# Reshaping a nanobody against ribonuclease P protein component 2

A methionine on a helix, flanked by leucines and close to a polar strand, marks the binding site on ribonuclease P protein component 2 from a Candidatus Woesearchaeota archaeon. A nanobody directed at this site was altered in steps, each made on the best design so far. All structures and binding changes were computed rather than measured, and reflect how a predictive model judged each interface.

Target sequence: MRRETEEGKFSMKKIMPSLREKNRYIAYTIKTSKALNEKNAKKAMYDEIVRKLGELEAAKASLLILDDFKEGKGIIKVNNKYKDKVISALMLINELEGSNVNIETQGVSGTIKKLRRKFTN

Starting nanobody sequence: QVQLQESGGGLVQPGGSLRLSCAASGRLSSRYASSWFRQAPGKEREFVAVANWSKGNKFYADSVQGRFTVSRDDAKNTVYLQMNSLKPEDTAVYYCAIKEWGSGGGSNLYWGQGTQVTVSA

Folding the sequences together gives this model.
Amino acid sequence: MRRETEEGKFSMKKIMPSLREKNRYIAYTIKTSKALNEKNAKKAMYDEIVRKLGELEAAKASLLILDDFKEGKGIIKVNNKYKDKVISALMLINELEGSNVNIETQGVSGTIKKLRRKFTN
Amino acid sequence: QVQLQESGGGLVQPGGSLRLSCAASGRLSSRYASSWFRQAPGKEREFVAVANWSKGNKFYADSVQGRFTVSRDDAKNTVYLQMNSLKPEDTAVYYCAIKEWGSGGGSNLYWGQGTQVTVSA
């Protein structure tokens, strides 16, 4: 019996996916009563996350603030093993650039496409 | 201004359990998150657990996953940390933090004064 898409035909496309680091994408919002420069806000948020995690842990997290940031909304890319630590760091941020803020996690996904579709709505 | 009071700490043997309480003195908004941190002598404060009660997300540090559980009682303005299977390494002062927010942007972050937990044979 032949199976067209099953393992009997070997598949080397995803060989050993368990050996690759898995990424997660965190959708966040920054809300404030004062205007924030989006570029400066991203930088300040990155620095606060690193400060709360420490430089070594932040390096292991492969933390990247993506270019999707606009109107206080954005996406963070992170190693899955550090997803929860980054979410916790975001929860503790109440000030960026001297302005009082609230940062909320809106969603987490293994694929950025799904998150972008859901987040932009 | 909300004030937080932790209670429920004490001396317990390894393998034992304790439940910490964090009572808020004022009315919280319907949108808040609570977290627990701990600090052992000579060490930096470390994350233990966080819950976003608006979204229902909960996250735990790896060192306490499966042993500690967060919960709340809104009628009493109180959040809890249930600590089971305690180990000497859990010895620390435990701090409660609550961040609340509204629809207008910004947030308020409150900290308790801490309660001592000692796990000793």

Residues are numbered sequentially along each chain, without an antibody numbering scheme. In the starting model, binder S35, V50 and K99 lay against target M91, while binder F37, F47 and F59 met target L92, S88 and D84, respectively.

## Step 1: L109Y

Binder L109, in CDR3, rested against target N94. With L109Y, the predicted affinity fell sharply, and the mutation was discarded. The model could not place the variant reliably, so the cause is uncertain, but the aromatic ring may have been too large for the leucine's space.

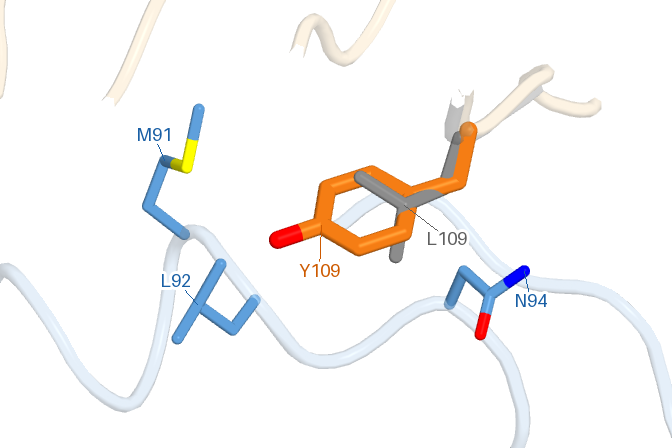
L109Y overlaid on the earlier pose, with the old side chain gray, the new one orange, and target M91, L92 and N94 blue. In every panel, a dashed line is a polar contact in that particular model; the text goes by what most predictions agree on, which may be fewer bonds.

## Step 2: W101H

Binder W101, in CDR3, lay against target N102 and E104 and hydrogen-bonded to E104. Exchanging it for histidine improved predicted binding, and W101H was carried forward.

H101 retained the packing with N102 and the bond to E104. Nearby, binder K99 traded its hydrogen bond to target N102 for one to the backbone of target L90. A smaller, more polar ring probably suited this polar strand while preserving the useful contacts.

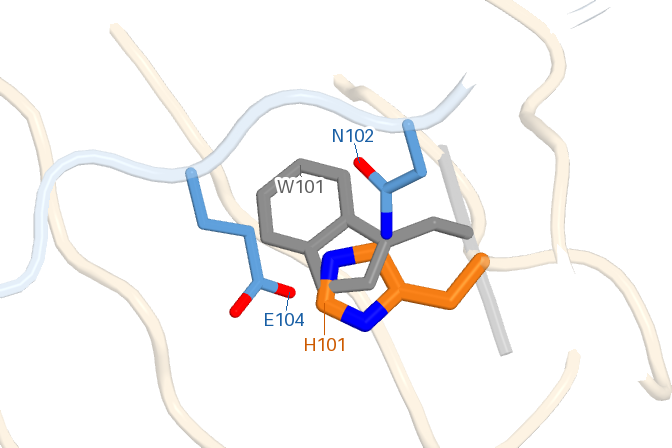
W101H beside target N102 and E104.

## Step 3: R31I

In CDR1, binder R31 sat near target K31, a pairing of like charges that R31I would remove. Against the best design so far, the computed outcome was strongly negative, and arginine stayed. No dependable binding geometry emerged, and the contacts do not explain the loss.

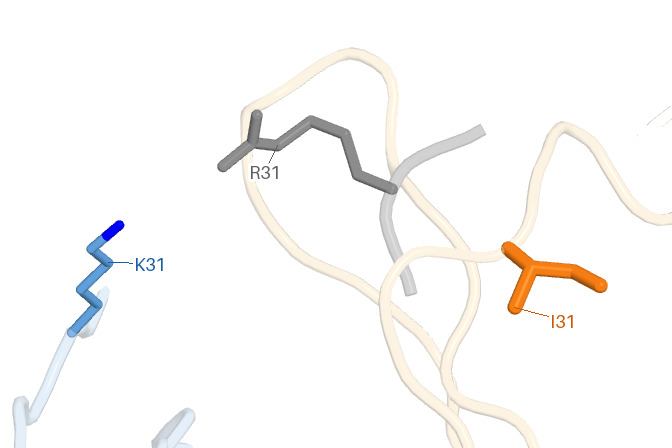
R31I overlaid on the earlier pose near target K31.

## Step 4: S107I

Binder S107, in CDR3, hydrogen-bonded through its hydroxyl to the backbone of target V101. Its own backbone bonded to target N100, and it also touched target N102. With S107I, modelled affinity dropped steeply, so serine was retained.

The variant had no convincing placement. Isoleucine adds bulk and lacks a hydroxyl, and it probably left the V101 backbone without a partner.

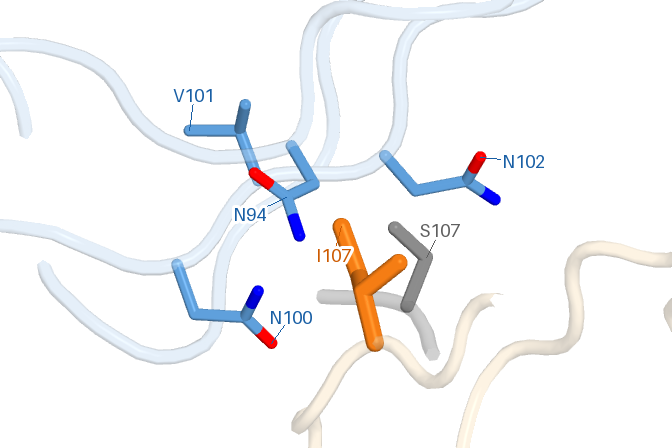
S107I overlaid on the earlier pose among target N94, N100, V101 and N102.

## Step 5: S107L

S107L replaced the same binder serine, beside target N100 to N102, with a side chain that branches farther from the backbone than isoleucine does. It greatly worsened predicted binding and was dropped. The complex was again uncertain, suggesting that moving the branch could not compensate for the missing hydroxyl or the added size.

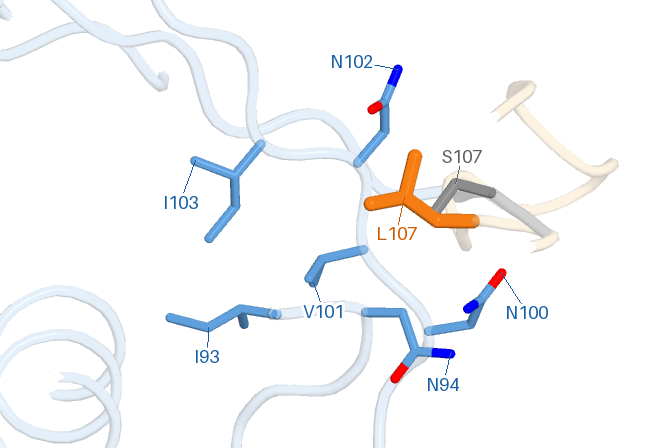
S107L overlaid on the earlier pose near target I93, N94 and N100 to I103.

## Step 6: L28I

Binder L28, in CDR1, had no lasting contact with the target. For L28I, the computed outcome was essentially flat, and the mutation was not kept.

I28 likewise found no partner, although a backbone hydrogen bond appeared between binder G104 and target S33. A conservative exchange away from the interface presumably had little to act on.

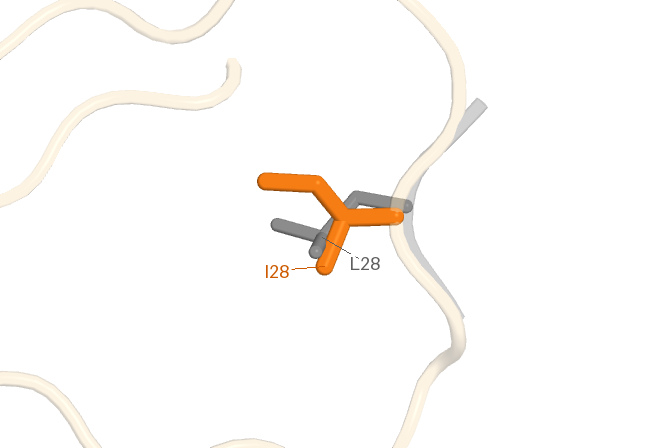
L28I, with no target residue near enough to be drawn.

## Step 7: S107V

S107V put a small, branched hydrocarbon where the binder's serine had bonded to the backbone of target V101. With this mutation, expected affinity fell far below that of the best design so far, which stood unchanged.

The model settled on no reliable arrangement. Because valine is smaller than leucine or isoleucine, the lost hydroxyl became a likelier explanation than bulk alone.

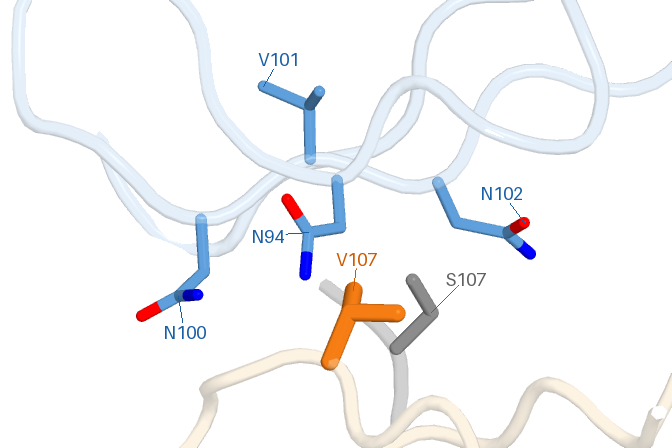
S107V beside target N94, N100, V101 and N102.

## Step 8: H101R and G104S

Binder H101 touched target N102 and bonded to E104, while binder G104, also in CDR3, only grazed target T32 and S33. Together, H101R and G104S worsened predicted binding, and neither was kept.

R101 formed a salt bridge with target E104, and S104 made a backbone hydrogen bond with target S33. However, position 101 no longer packed against N102, and binder G106 lost its backbone bond with target K31. These losses may have outweighed the gains, though neither mutation can be blamed individually.

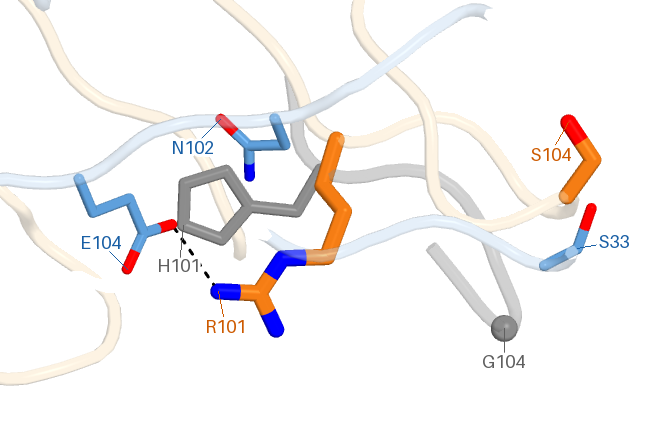
H101R and G104S with target S33, N102 and E104.

## Step 9: S35E

Binder S35, in CDR1, sat against target M91. The computed effect of S35E was strongly unfavorable, and serine remained. The variant could not be positioned with confidence. Glutamate probably forced both extra length and a poorly solvated charge against the nonpolar methionine.

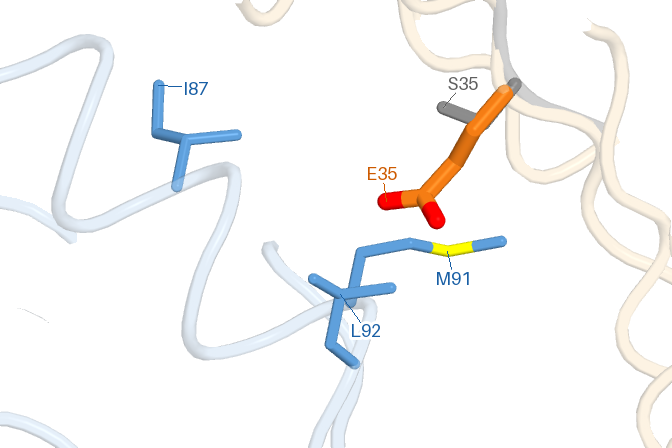
S35E overlaid on the earlier pose near target I87, M91 and L92.

## Step 10: G104D and G106K

In CDR3, binder G104 brushed target T32 and S33, and binder G106 shared a backbone hydrogen bond with target K31. With G104D and G106K, predicted affinity declined sharply, and the pair was rejected.

D104 made no persistent contact, and K106 merely skimmed target N100, without the bond to K31. Glycine permits backbone angles that other residues resist, so the loop may have changed shape, but the two effects were not separated.

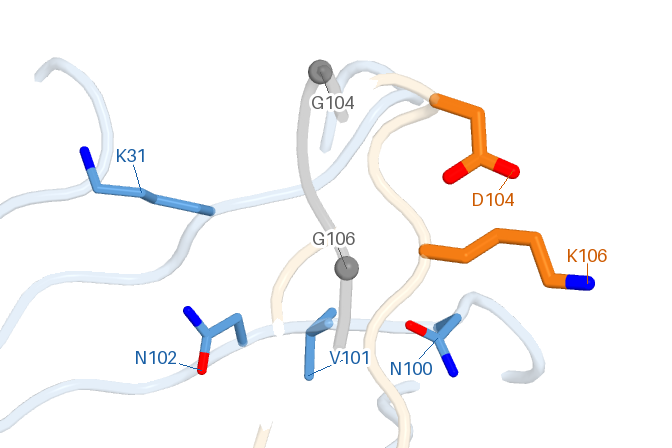
G104D and G106K with target K31, N100, V101 and N102.

## Step 11: G106A

G106A added just a methyl group to the binder glycine that bonded with target K31. It weakened modelled binding and was set aside.

A106 lost that bond and only lightly touched target N100. Binder G104 and G105 gained backbone bonds with target S33 and N102, but binder K99 and S107 lost their bonds to target L90 and N100. A side chain here seemed costly while the loop relied on its link to K31.

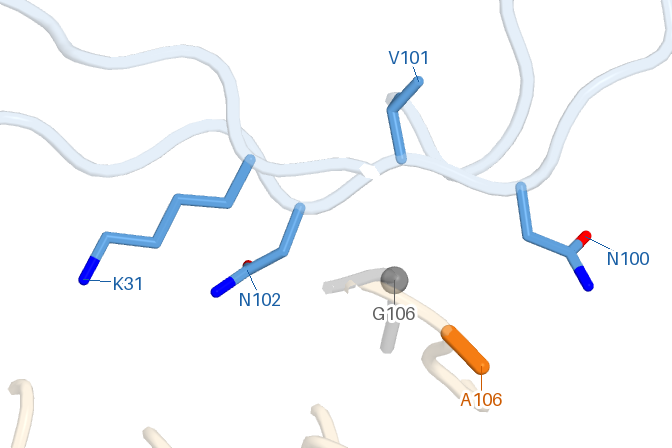
G106A with target K31, N100, V101 and N102.

## Step 12: S107N

S107N substituted a polar amide for the binder hydroxyl that reached the backbone of target V101. Compared with the best design so far, the computed result was much worse, and serine was kept.

No trustworthy complex was obtained. Polarity alone was apparently insufficient, perhaps because asparagine holds its hydrogen-bonding atoms farther out and at different angles.

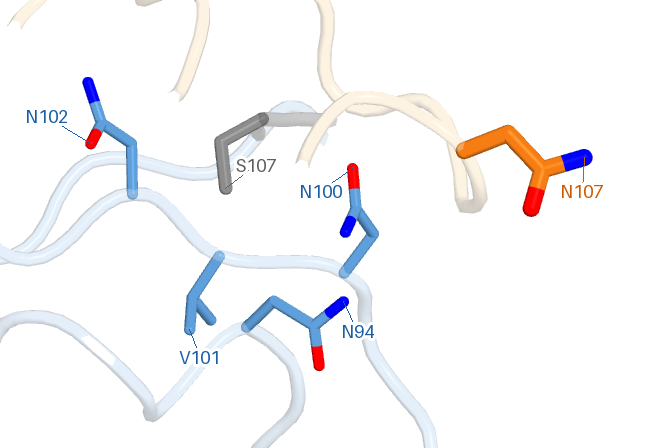
S107N overlaid on the earlier pose among target N94, N100, V101 and N102.

## Step 13: Y32L and K58A

Neither binder Y32, in CDR1, nor K58, in CDR2, touched the target consistently. With Y32L and K58A, predicted affinity rose, and both joined W101H in the best design so far.

L32 now packed against target N102, while A58 had no steady partner. Hydrogen bonds formed from binder N52 to the backbone of target T105, from the backbone of binder Y60 to target K83, and from binder K99 to target N102. In exchange, binder K99 lost its bond to target L90, H101 its packing with target N102, and G106 its bond with target K31. The nanobody seems to have shifted on the surface, a change that either mutation or both could have caused.

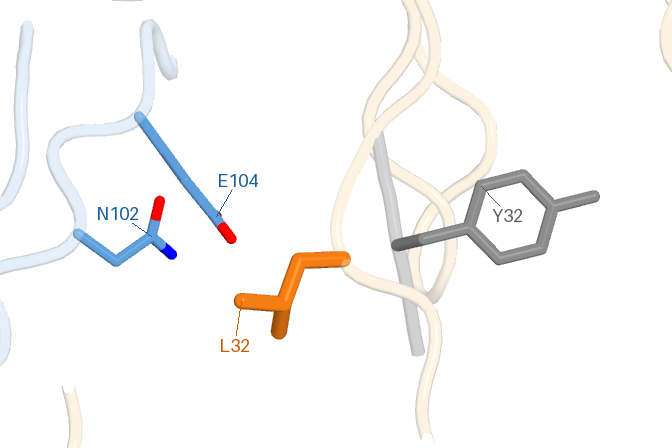
Y32L beside target N102 and E104.

## Step 14: G106R

Binder G106 now made only glancing contact with target N100, V101 and N102. Replacing it with arginine strengthened predicted binding, and G106R was retained.

R106 itself scarcely reached target N100. Elsewhere, binder F37, V50 and N52 gained packing with target S88, M91 and E104, respectively, while binder G104 lost a backbone bond to target S33. The benefit was therefore probably indirect. Unlike the earlier alanine and lysine, arginine entered a loop that had no bond with target K31 left to lose, which may explain why a side chain was now tolerated.

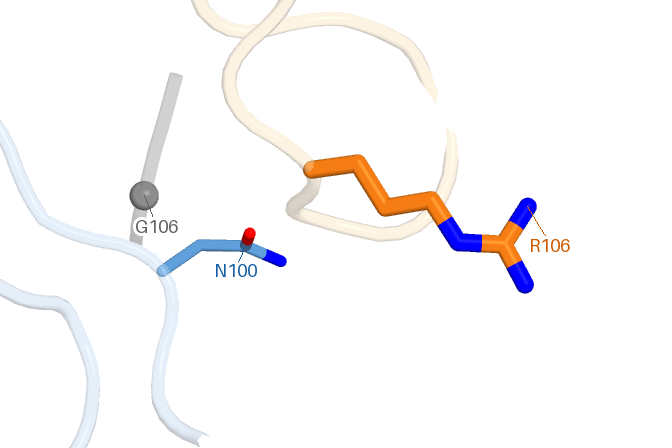
G106R near target N100, with the earlier binder overlaid on the new pose.

## Step 15: S107T

Binder S107 at this stage held only its hydrogen bond to the backbone of target V101. Against the best design so far, the computed outcome of S107T was positive, and the mutation was kept.

T107 preserved that bond, restored the backbone bond to target N100 and packed against target N94. Threonine resembles valine in shape but carries a hydroxyl where serine does, so it probably added packing without sacrificing the hydrogen bond. This fits the losses with isoleucine, leucine, valine and asparagine, although those were tested in an earlier background.

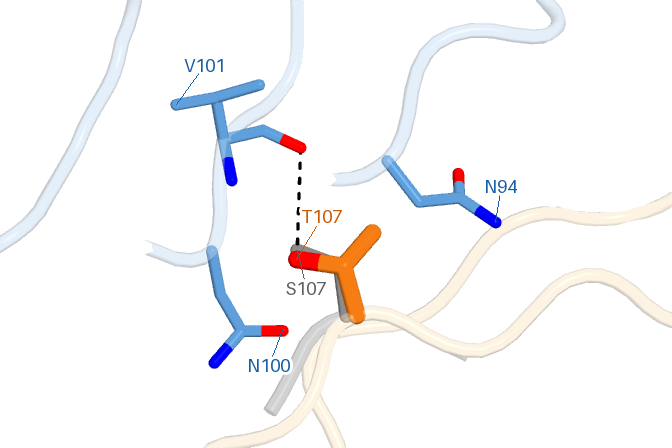
S107T with target N94, N100 and V101.

## The design with Y32L, K58A, W101H, G106R and S107T

The best design overall combined these five mutations. It was predicted to bind far better than the starting nanobody, and its interface was modelled with confidence.

Final nanobody sequence: QVQLQESGGGLVQPGGSLRLSCAASGRLSSRLASSWFRQAPGKEREFVAVANWSKGNAFYADSVQGRFTVSRDDAKNTVYLQMNSLKPEDTAVYYCAIKEHGSGGRTNLYWGQGTQVTVSA

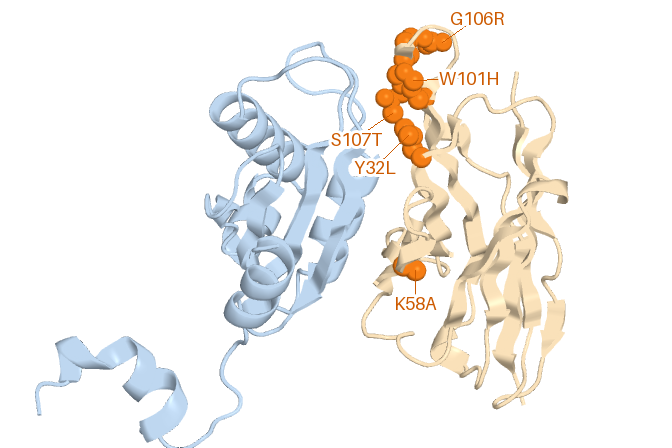
The final complex, with the target pale blue, the binder pale orange, and the side chains that differ from the start as orange spheres.

## What the target wants from a binder

The predictions favor small or nonpolar side chains around target M91, supplied here by binder A33, S35 and V50. Aromatic binder residues covered the neighboring surface: F37, F47 and W111 on the helix, and F59 along target T105 to V108. Binder K99 lay against M91 and bonded to the target backbone, while binder D62 formed salt bridges with target R24 and K83. Of these positions, only 35 was tested by mutation.

Along the target's polar stretch from N100 to E104, the predictions favor a short hydroxyl-bearing residue at binder position 107, preferably threonine, and histidine over tryptophan at 101. They also favor leucine at 32 together with alanine at 58. At 106, glycine was preferred while it bonded to target K31, and arginine once that bond had gone.

The models argue against glutamate at binder position 35, tyrosine at 109, isoleucine at 31, and any side chain at 107 that gives up the hydroxyl.